# Mutating an antibody Fv against a HicA family toxin

The surface covered by this antibody Fv centred on a short, polar loop and the neighbouring strands of its target, a HicA family toxin from a type II toxin-antitoxin system. All structures and binding effects described here were predicted by computation, and none was measured in a laboratory.

Target sequence: MSKLTIISSKEMVAILKRLGFDEIRQTGSHKFFSRQDGRNTVLPMHSKDLKRGLIKAILKDIGISDEEYEIMRKD

Starting design: VH: QVQLVQSGAEVKKPGSSVKVSCKASGGTFSNSAFHWVRQAPGQGLEYLGYINVNVGHTNYNEKFKGRVTITADKSTSTAYMELSSLRSEDTAVYYCARHEHNRNSGSNFYWGQGTMVTVSS VL: DVVMTQSPLSLPVTLGQPASISCRSSQSLLLGNGYNYLYWFQQRPGQSPRRLIYKASNRDSGVPDRFSGSGSGTDFTLKISRVEAEDVGVYYCMQALHYPSTFGQGTKLEIK

Predicted complex (target, then binder):
Amino acid sequence: MSKLTIISSKEMVAILKRLGFDEIRQTGSHKFFSRQDGRNTVLPMHSKDLKRGLIKAILKDIGISDEEYEIMRKD
Amino acid sequence: QVQLVQSGAEVKKPGSSVKVSCKASGGTFSNSAFHWVRQAPGQGLEYLGYINVNVGHTNYNEKFKGRVTITADKSTSTAYMELSSLRSEDTAVYYCARHEHNRNSGSNFYWGQGTMVTVSS
Amino acid sequence: DVVMTQSPLSLPVTLGQPASISCRSSQSLLLGNGYNYLYWFQQRPGQSPRRLIYKASNRDSGVPDRFSGSGSGTDFTLKISRVEAEDVGVYYCMQALHYPSTFGQGTKLEIK
Repeated sequence: MSKLTIISSKEMVAILKRLGFDEIRQTGSHKFFSRQDGRNTVLPMHSKDLKRGLIKAILKDIGISDEEYEIMRKD
Repeated sequence: QVQLVQSGAEVKKPGSSVKVSCKASGGTFSNSAFHWVRQAPGQGLEYLGYINVNVGHTNYNEKFKGRVTITADKSTSTAYMELSSLRSEDTAVYYCARHEHNRNSGSNFYWGQGTMVTVSS
Repeated sequence: DVVMTQSPLSLPVTLGQPASISCRSSQSLLLGNGYNYLYWFQQRPGQSPRRLIYKASNRDSGVPDRFSGSGSGTDFTLKISRVEAEDVGVYYCMQALHYPSTFGQGTKLEIK
């Protein structure tokens, strides 16, 4: 584990879509994502650099490990 | 112990509506998606749609989009499927299924006992 | 809609012998996370379906190890290494990547 690599909001949306999450609505600057297995998360869209704490919270919501994230973000 | 208990069998006339309930016990209701699947007598499984309970998001098979409504009530831990404008070809066993993802235990998928809906004049 | 094609549709098997069921998808079920969103269900006579395999190759809790799933992309297989009497029923594959989810036609397994 170690420090998660920082990515933008736009890059996180790409990861969520590759994981099969649907963008279901946007409320203000926040986009909501869900999957048919009951998982959901929220992502603020103003950031060129998402804070590591937020990235970690999103990974917990979507159920992927730090290792899986580091692999996926490189694509 | 996760259990899904569906409402009892129904006999309906063409043109009416049916609302089938699916009461869940065990697990975390709000961290689940509830799916609805039907099976006509002697036939295979046909998908109707789902609800992601926590965010209230629904998605319906286009075949049924104008006739099916799926809802959930967190206070009673119950999911519902309503099918309107019933026809004889809607005669089937209707199943609810609960899909949940637990970070520690992986993916779990549970089925209700089924509800027979018979549509006849 | 993604078409799921199972073969065979009828599978008579001698008790204790292996069985193999094929499922083919009209579109790839492999997502960028490396998982195949392909599921196998068993429906015993008169019962609700039960999930056997999730994400192509993972056995669900309580499923005997004689059941195994394999395959990737568009071609998937469910194997039973030694068929037992309790395995009689209909087996369905289902894809859960493309909306709406779709099932194969089912494979009826019988002891001959």

Numbering is sequential along each chain, and binder residues carry the label VH or VL. At the start, VH A33, H35, Y50 and H99 gathered around Q36 and D37 in the target's loop. VH N52 hydrogen-bonded to the target backbone on either side of that loop, while VH N54, V55 and H57 covered the strand surface at target I24 and N40.

Mutant 1. VH S32D and VH N52D were introduced together, and predicted affinity fell sharply. VH S32 had only grazed target G38, but VH N52 had rested against it and hydrogen-bonded to the backbone of target R35 and R39. The mutant could not be placed reliably on the target. Aspartate lacks asparagine's hydrogen-bond donor, a plausible cause, although neither mutation was tested alone.

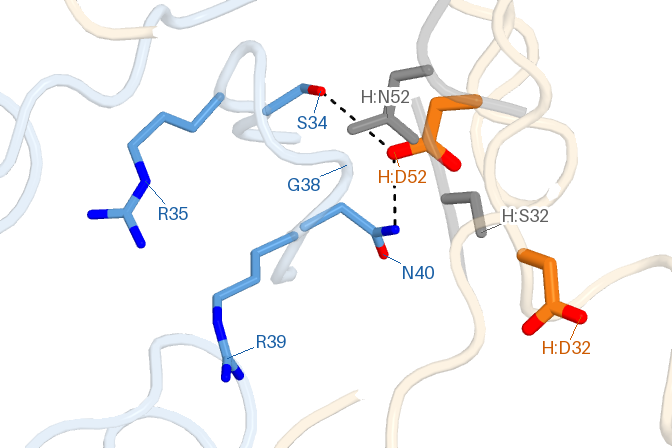
VH N52D and VH S32D are shown near target R35, G38 and R39, with old side chains gray, new ones orange and target residues blue. Only one of the repeated predictions is pictured each time, with dashes for its possible hydrogen bonds; the text counts only contacts that most of the models share.

Mutant 2. VH H57Y left predicted affinity about where it was. Tyrosine lay against target I24 just as histidine had, suggesting that either ring could cover this hydrophobic side chain in the starting design. The mutation was not kept.

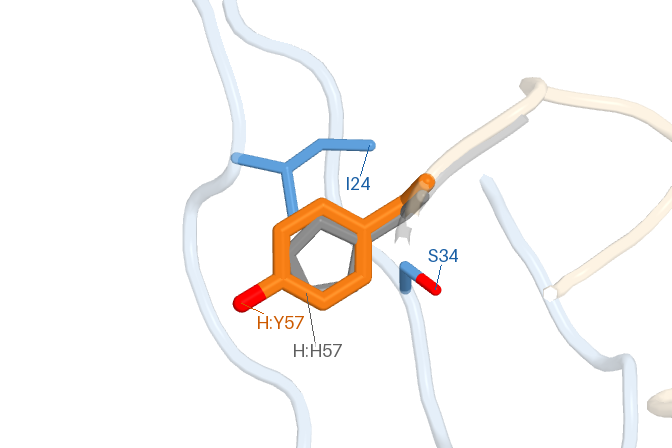
VH H57Y is shown beside target I24 and S34.

Mutant 3. VL G32Y was roughly level with the running best by the score. Glycine had made only marginal contact with target R18, and the much larger tyrosine did no more. The added ring apparently found nothing to settle against, and the starting design remained in place.

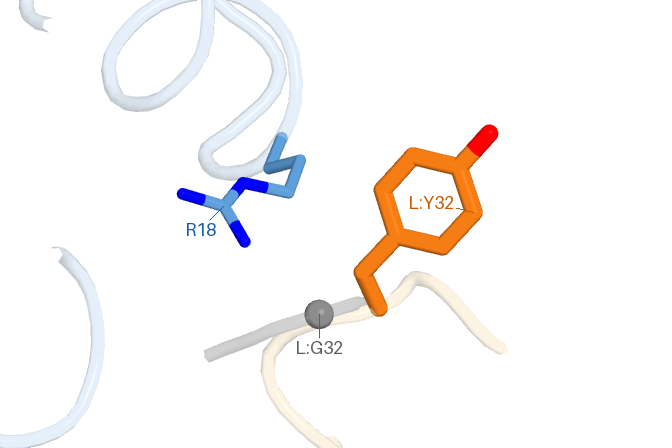
VL G32Y is shown with target R18.

Mutant 4. VH S32R with VH Y50R was expected to reduce affinity greatly. The serine had been at the edge of target G38 and the tyrosine had pressed against target Q36, but the mutant had no dependable binding geometry. Two long, charged side chains may have been hard to fit around the loop, though their separate effects were unknown.

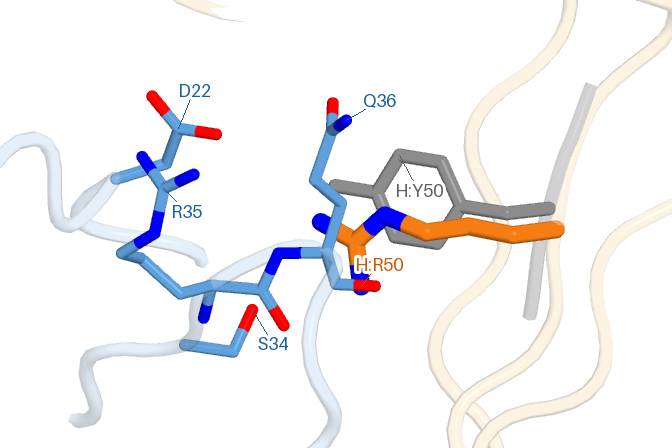
VH Y50R is overlaid on the earlier design's pose, near target D22, S34, R35 and Q36.

Mutant 5. VH H101F was inferior by the score. Histidine had leaned against target R39, and the mutant's placement was too uncertain to say what phenylalanine did. Phenylalanine can stack with arginine, so the result hinted that histidine's smaller size or polar nitrogens also mattered.

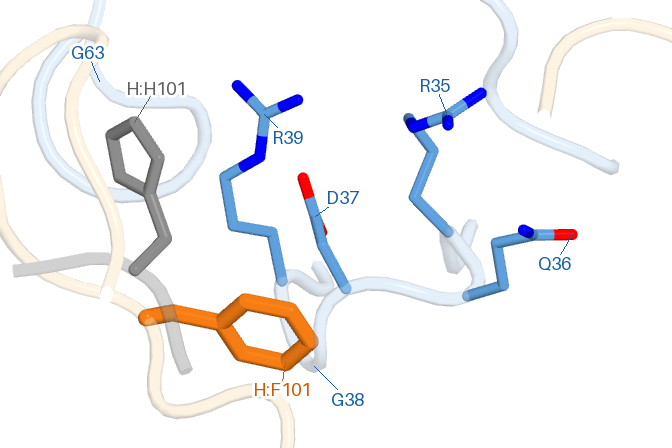
VH H101F is overlaid on the earlier design's pose, beside target D37, G38, R39 and G63.

Mutant 6. With VL G32D, predicted affinity was essentially unchanged. Aspartate can pair with arginine, but here it only brushed target R18, as glycine had, and formed no salt bridge. Together with the tyrosine result, this suggested a tolerant position on the rim. The starting design was still the running best.

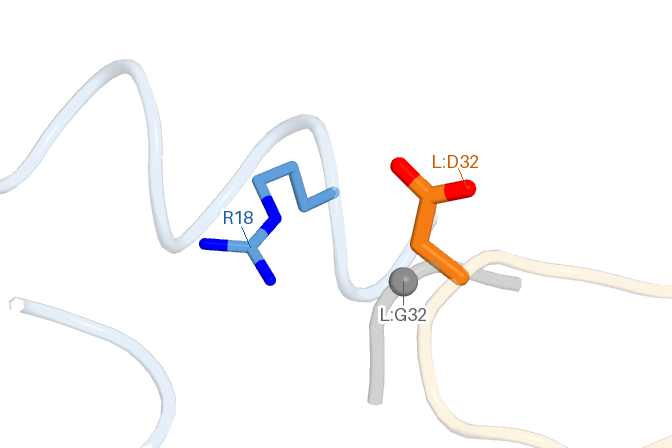
VL G32D is shown with target R18.

Mutant 7. VH N52F made predicted affinity fall steeply. Asparagine had sat against target G38 while bonding to the backbone of target R35 and R39, and no trustworthy arrangement emerged for the mutant. Phenylalanine is bulkier and its side chain cannot form those bonds. A need for a compact amide would fit both this result and mutant 1.

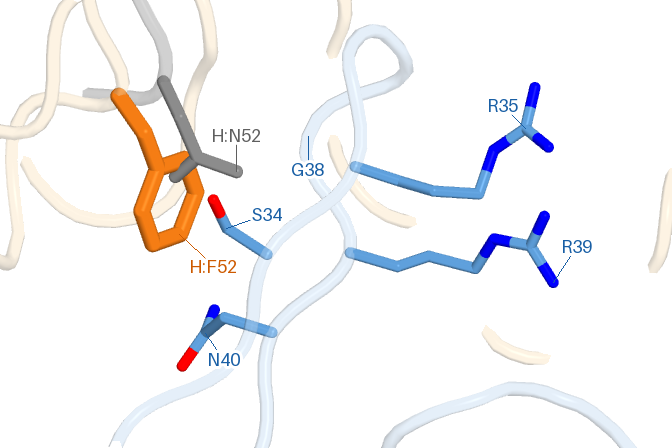
VH N52F is shown among target S34, R35, G38, R39 and N40.

Mutant 8. VH N31F with VL A96E was expected to enhance affinity, and the pair became the running best. VH F31 merely skimmed target G38, like the asparagine before it. VL A96 had scarcely reached target R35 and Q36, whereas glutamate formed a salt bridge with R35, lay against Q36 and made a backbone hydrogen bond to it. A longer, acidic side chain suits a nearby arginine, but the gain could not be assigned to either mutation alone.

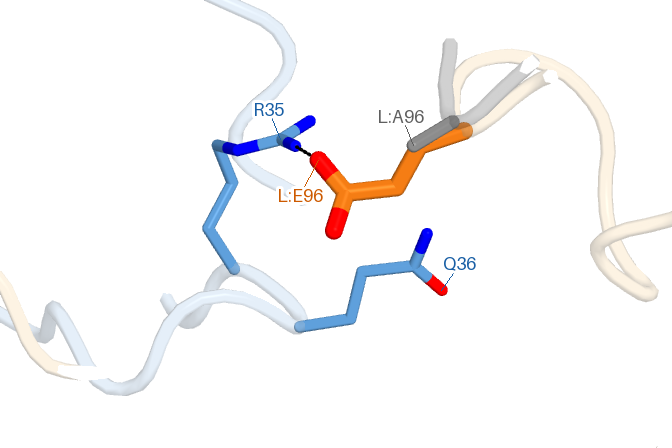
VL A96E is shown beside target R35 and Q36.

Mutant 9. VL Y99N was superior by the score and was carried forward. Tyrosine had touched target Q36 lightly, and asparagine made similarly faint contact with target D22 and Q36. Elsewhere, VH N52 lost a hydrogen bond to target S34, and VL L31 lost its packing against target R18. These contacts did not explain the improvement.

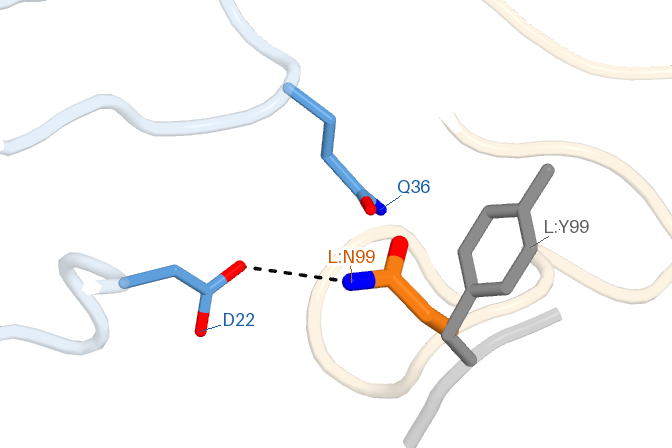
VL Y99N is shown near target D22 and Q36.

Mutant 10. VL E96L was far inferior by the score. In the running best, glutamate had made backbone hydrogen bonds to target R35 and Q36 and rested on Q36, although it lay near the like charge of target D37 and showed no salt bridge in that model. Leucine packed against D37, and the binder sat differently on the target. Removing the repulsion apparently did not make up for putting a hydrophobic group in this polar site.

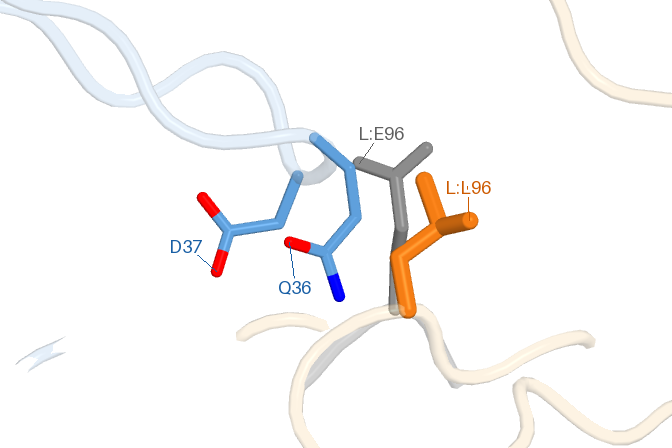
VL E96L is shown near target Q36 and D37, with the old binder overlaid on the new pose.

Mutant 11. Predicted affinity fell with VH Y50M. Methionine still contacted target Q36, and both VH N52 and VH H57 gained hydrogen bonds to target S34, with the histidine also packing there. The contacts therefore offered no clear reason for the loss. Tyrosine's flat, rigid ring may have supported Q36 better than a flexible chain, a reading also consistent with the arginine in mutant 4.

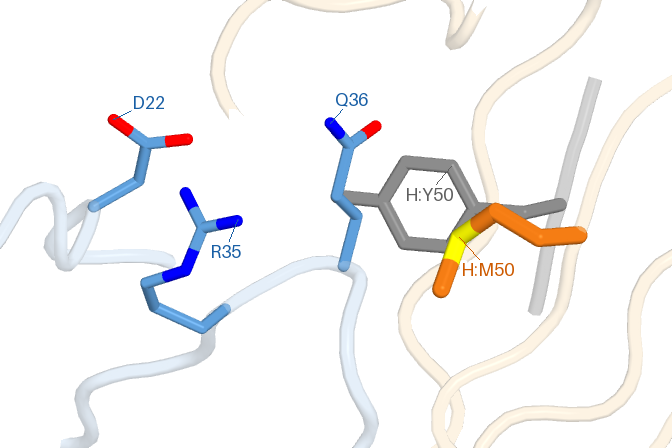
VH Y50M is shown with target D22, R35 and Q36.

Mutant 12. VH V55Q was expected to reduce affinity substantially. Valine had nestled against target I24 and N40, with a backbone hydrogen bond to target R25. Glutamine kept that packing and hydrogen-bonded to R25 and N40. VL L31 also regained target R18, and VL E96 was no longer close to target D37. These favorable-looking changes did not account for the result; perhaps the surface beside I24 preferred a compact, nonpolar neighbour.

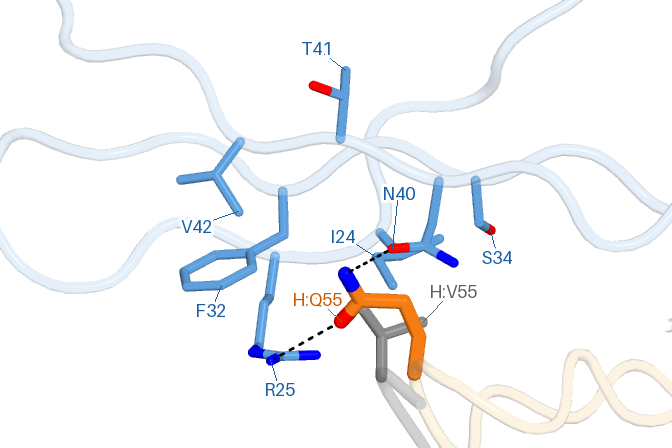
VH V55Q is shown near target I24, R25, F32 and N40.

Mutant 13. VH H35Q and VH E100V together caused a large fall in predicted affinity. Histidine had packed against target Q36 and hydrogen-bonded to its backbone, whereas glutamine hardly reached it. VH E100 had grazed target D37, and valine there made no lasting contact. The weakened hold on Q36 was a plausible contributor, but the mutations were not separated.

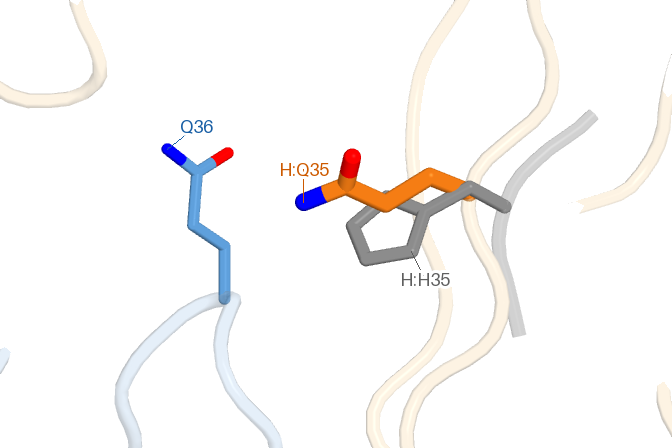
VH H35Q is shown beside target Q36.

Mutant 14. VL Y37K was about equal to the running best by the score and was not retained. Tyrosine had lain against target R35, while lysine brought a positive charge near target R35 and R39. VL E96 lost its backbone hydrogen bond to target Q36. However, VH A33 gained packing against Q36 and VL G32 formed a backbone-to-backbone hydrogen bond with target R18, so gains and losses may have cancelled.

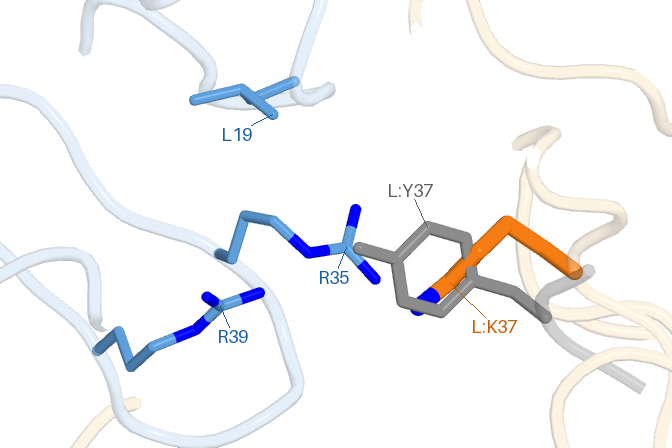
VL Y37K is shown with target L19, R35 and R39.

Mutant 15. VH H57Y was made on the design from mutant 9, and predicted affinity rose, giving a new running best. Both rings again rested on target I24, so the contact changes lay elsewhere. VH N52 regained its hydrogen bond to target S34, and the backbones of VH H101 and target D37 bonded. VL L97 took over the backbone hydrogen bond to target Q36 from VL E96, which no longer sat near the charge of D37. Since this mutation had been neutral in mutant 2, its benefit seemed to depend on the surrounding sequence.

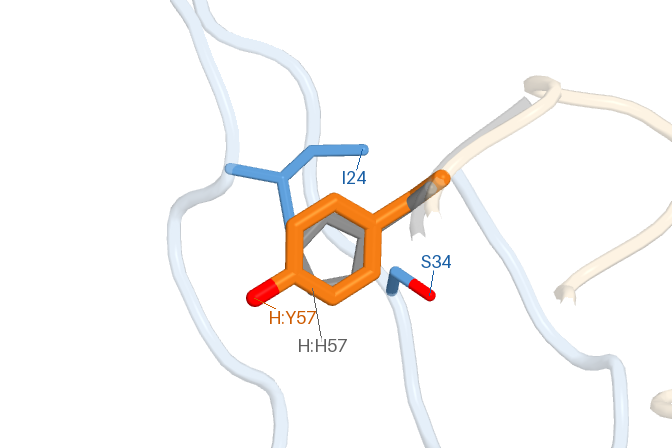
VH H57Y is shown next to target I24 and S34.

Mutant 16. VH F31K was superior by the score and was kept. Lysine, like phenylalanine, only skirted target D37 and G38, so direct contacts left the gain unexplained. A positive charge may have offered longer-range attraction to D37, or suited an edge position better than a hydrophobic ring.

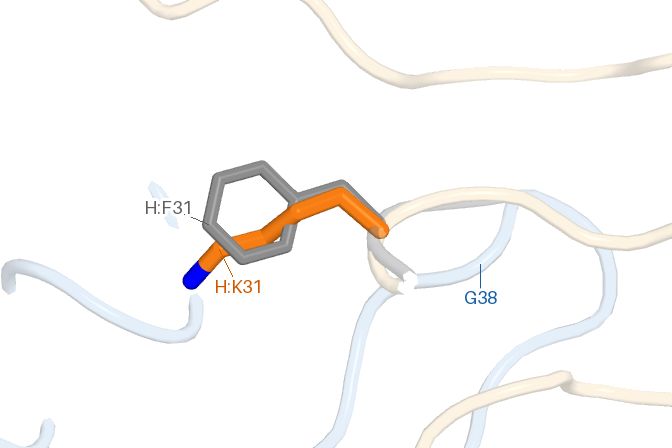
VH F31K is shown near target G38.

Mutant 17. VH H99R with VH S105G was expected to reduce affinity severely. Arginine lay against target D37 as histidine had, without forming a salt bridge, and neither residue at VH 105 kept steady contact with the target. The salt bridge from VL E96 to target R35, present in the running best, disappeared, as did the hydrogen bond from VL Y37 to the backbone of target L19. Hydrogen bonding to target Q36 shifted from VL L97 to VL E96 and VL S101. Either mutation might have reshaped the VH loop enough to disturb these VL contacts.

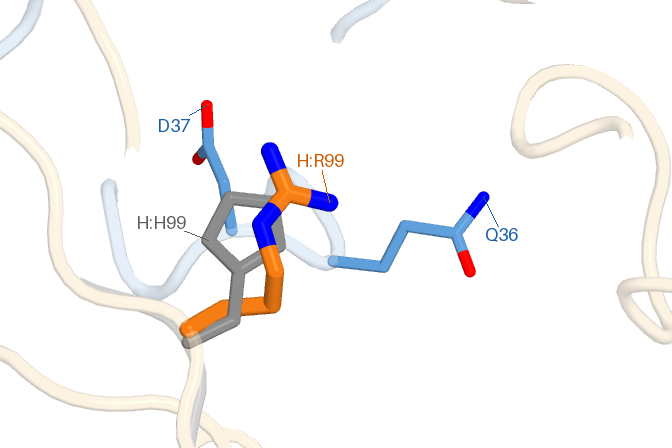
VH H99R is shown beside target Q36 and D37.

The overall best was mutant 16, whose predicted affinity was far above that of the start. It carried VH N31K (by way of phenylalanine), VH H57Y, VL A96E and VL Y99N, and its interface was modelled with confidence.

Final design: VH: QVQLVQSGAEVKKPGSSVKVSCKASGGTFSKSAFHWVRQAPGQGLEYLGYINVNVGYTNYNEKFKGRVTITADKSTSTAYMELSSLRSEDTAVYYCARHEHNRNSGSNFYWGQGTMVTVSS VL: DVVMTQSPLSLPVTLGQPASISCRSSQSLLLGNGYNYLYWFQQRPGQSPRRLIYKASNRDSGVPDRFSGSGSGTDFTLKISRVEAEDVGVYYCMQELHNPSTFGQGTKLEIK

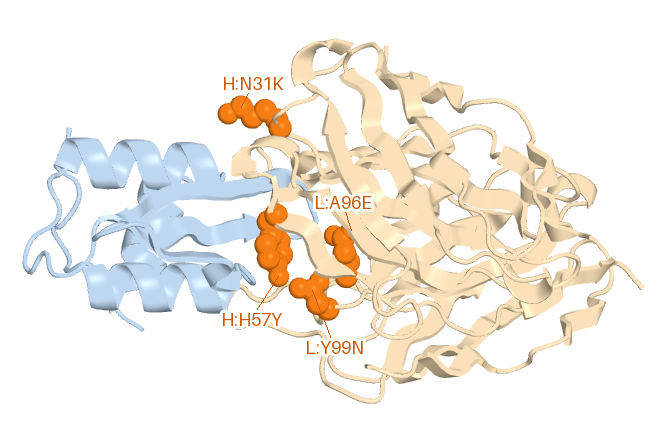
The final complex is shown with the target pale blue, the binder pale orange and the side chains that differ from the start as orange spheres.

The predictions favored a binder that surrounded target R35 to R39 with well-fitted polar groups and rings. Asparagine at VH 52 bonded to target S34 and to the backbone flanking the loop. Histidine at VH 35 and tyrosine at VH 50 held target Q36, while histidines at VH 99 and 101 met target D37 and R39. On the strands, compact valine at VH 55 and tyrosine at VH 57 covered target I24, and VH N54 bonded to target N40.

In VL, the favored design had glutamate at 96, paired with target R35, and asparagine at 99, which in the final model hydrogen-bonded to target D22 and Q36. VL L31, N33 and Y37 extended the interface onto the helical surface around target R18, L19 and M72. At the rim, lysine was preferred to phenylalanine at VH 31, while the replacements at VL 32 made little difference.

The predictions argued against phenylalanine at VH 52 or 101, methionine at VH 50, glutamine at VH 55 and leucine at VL 96. They also disfavored arginine at VH 50 or 99, aspartate at VH 52 and glutamine at VH 35, although each of those was tested only alongside another mutation. An extra hydrogen bond or an opposite charge was not enough in itself, and the central positions appeared to need side chains of suitable size and shape as well.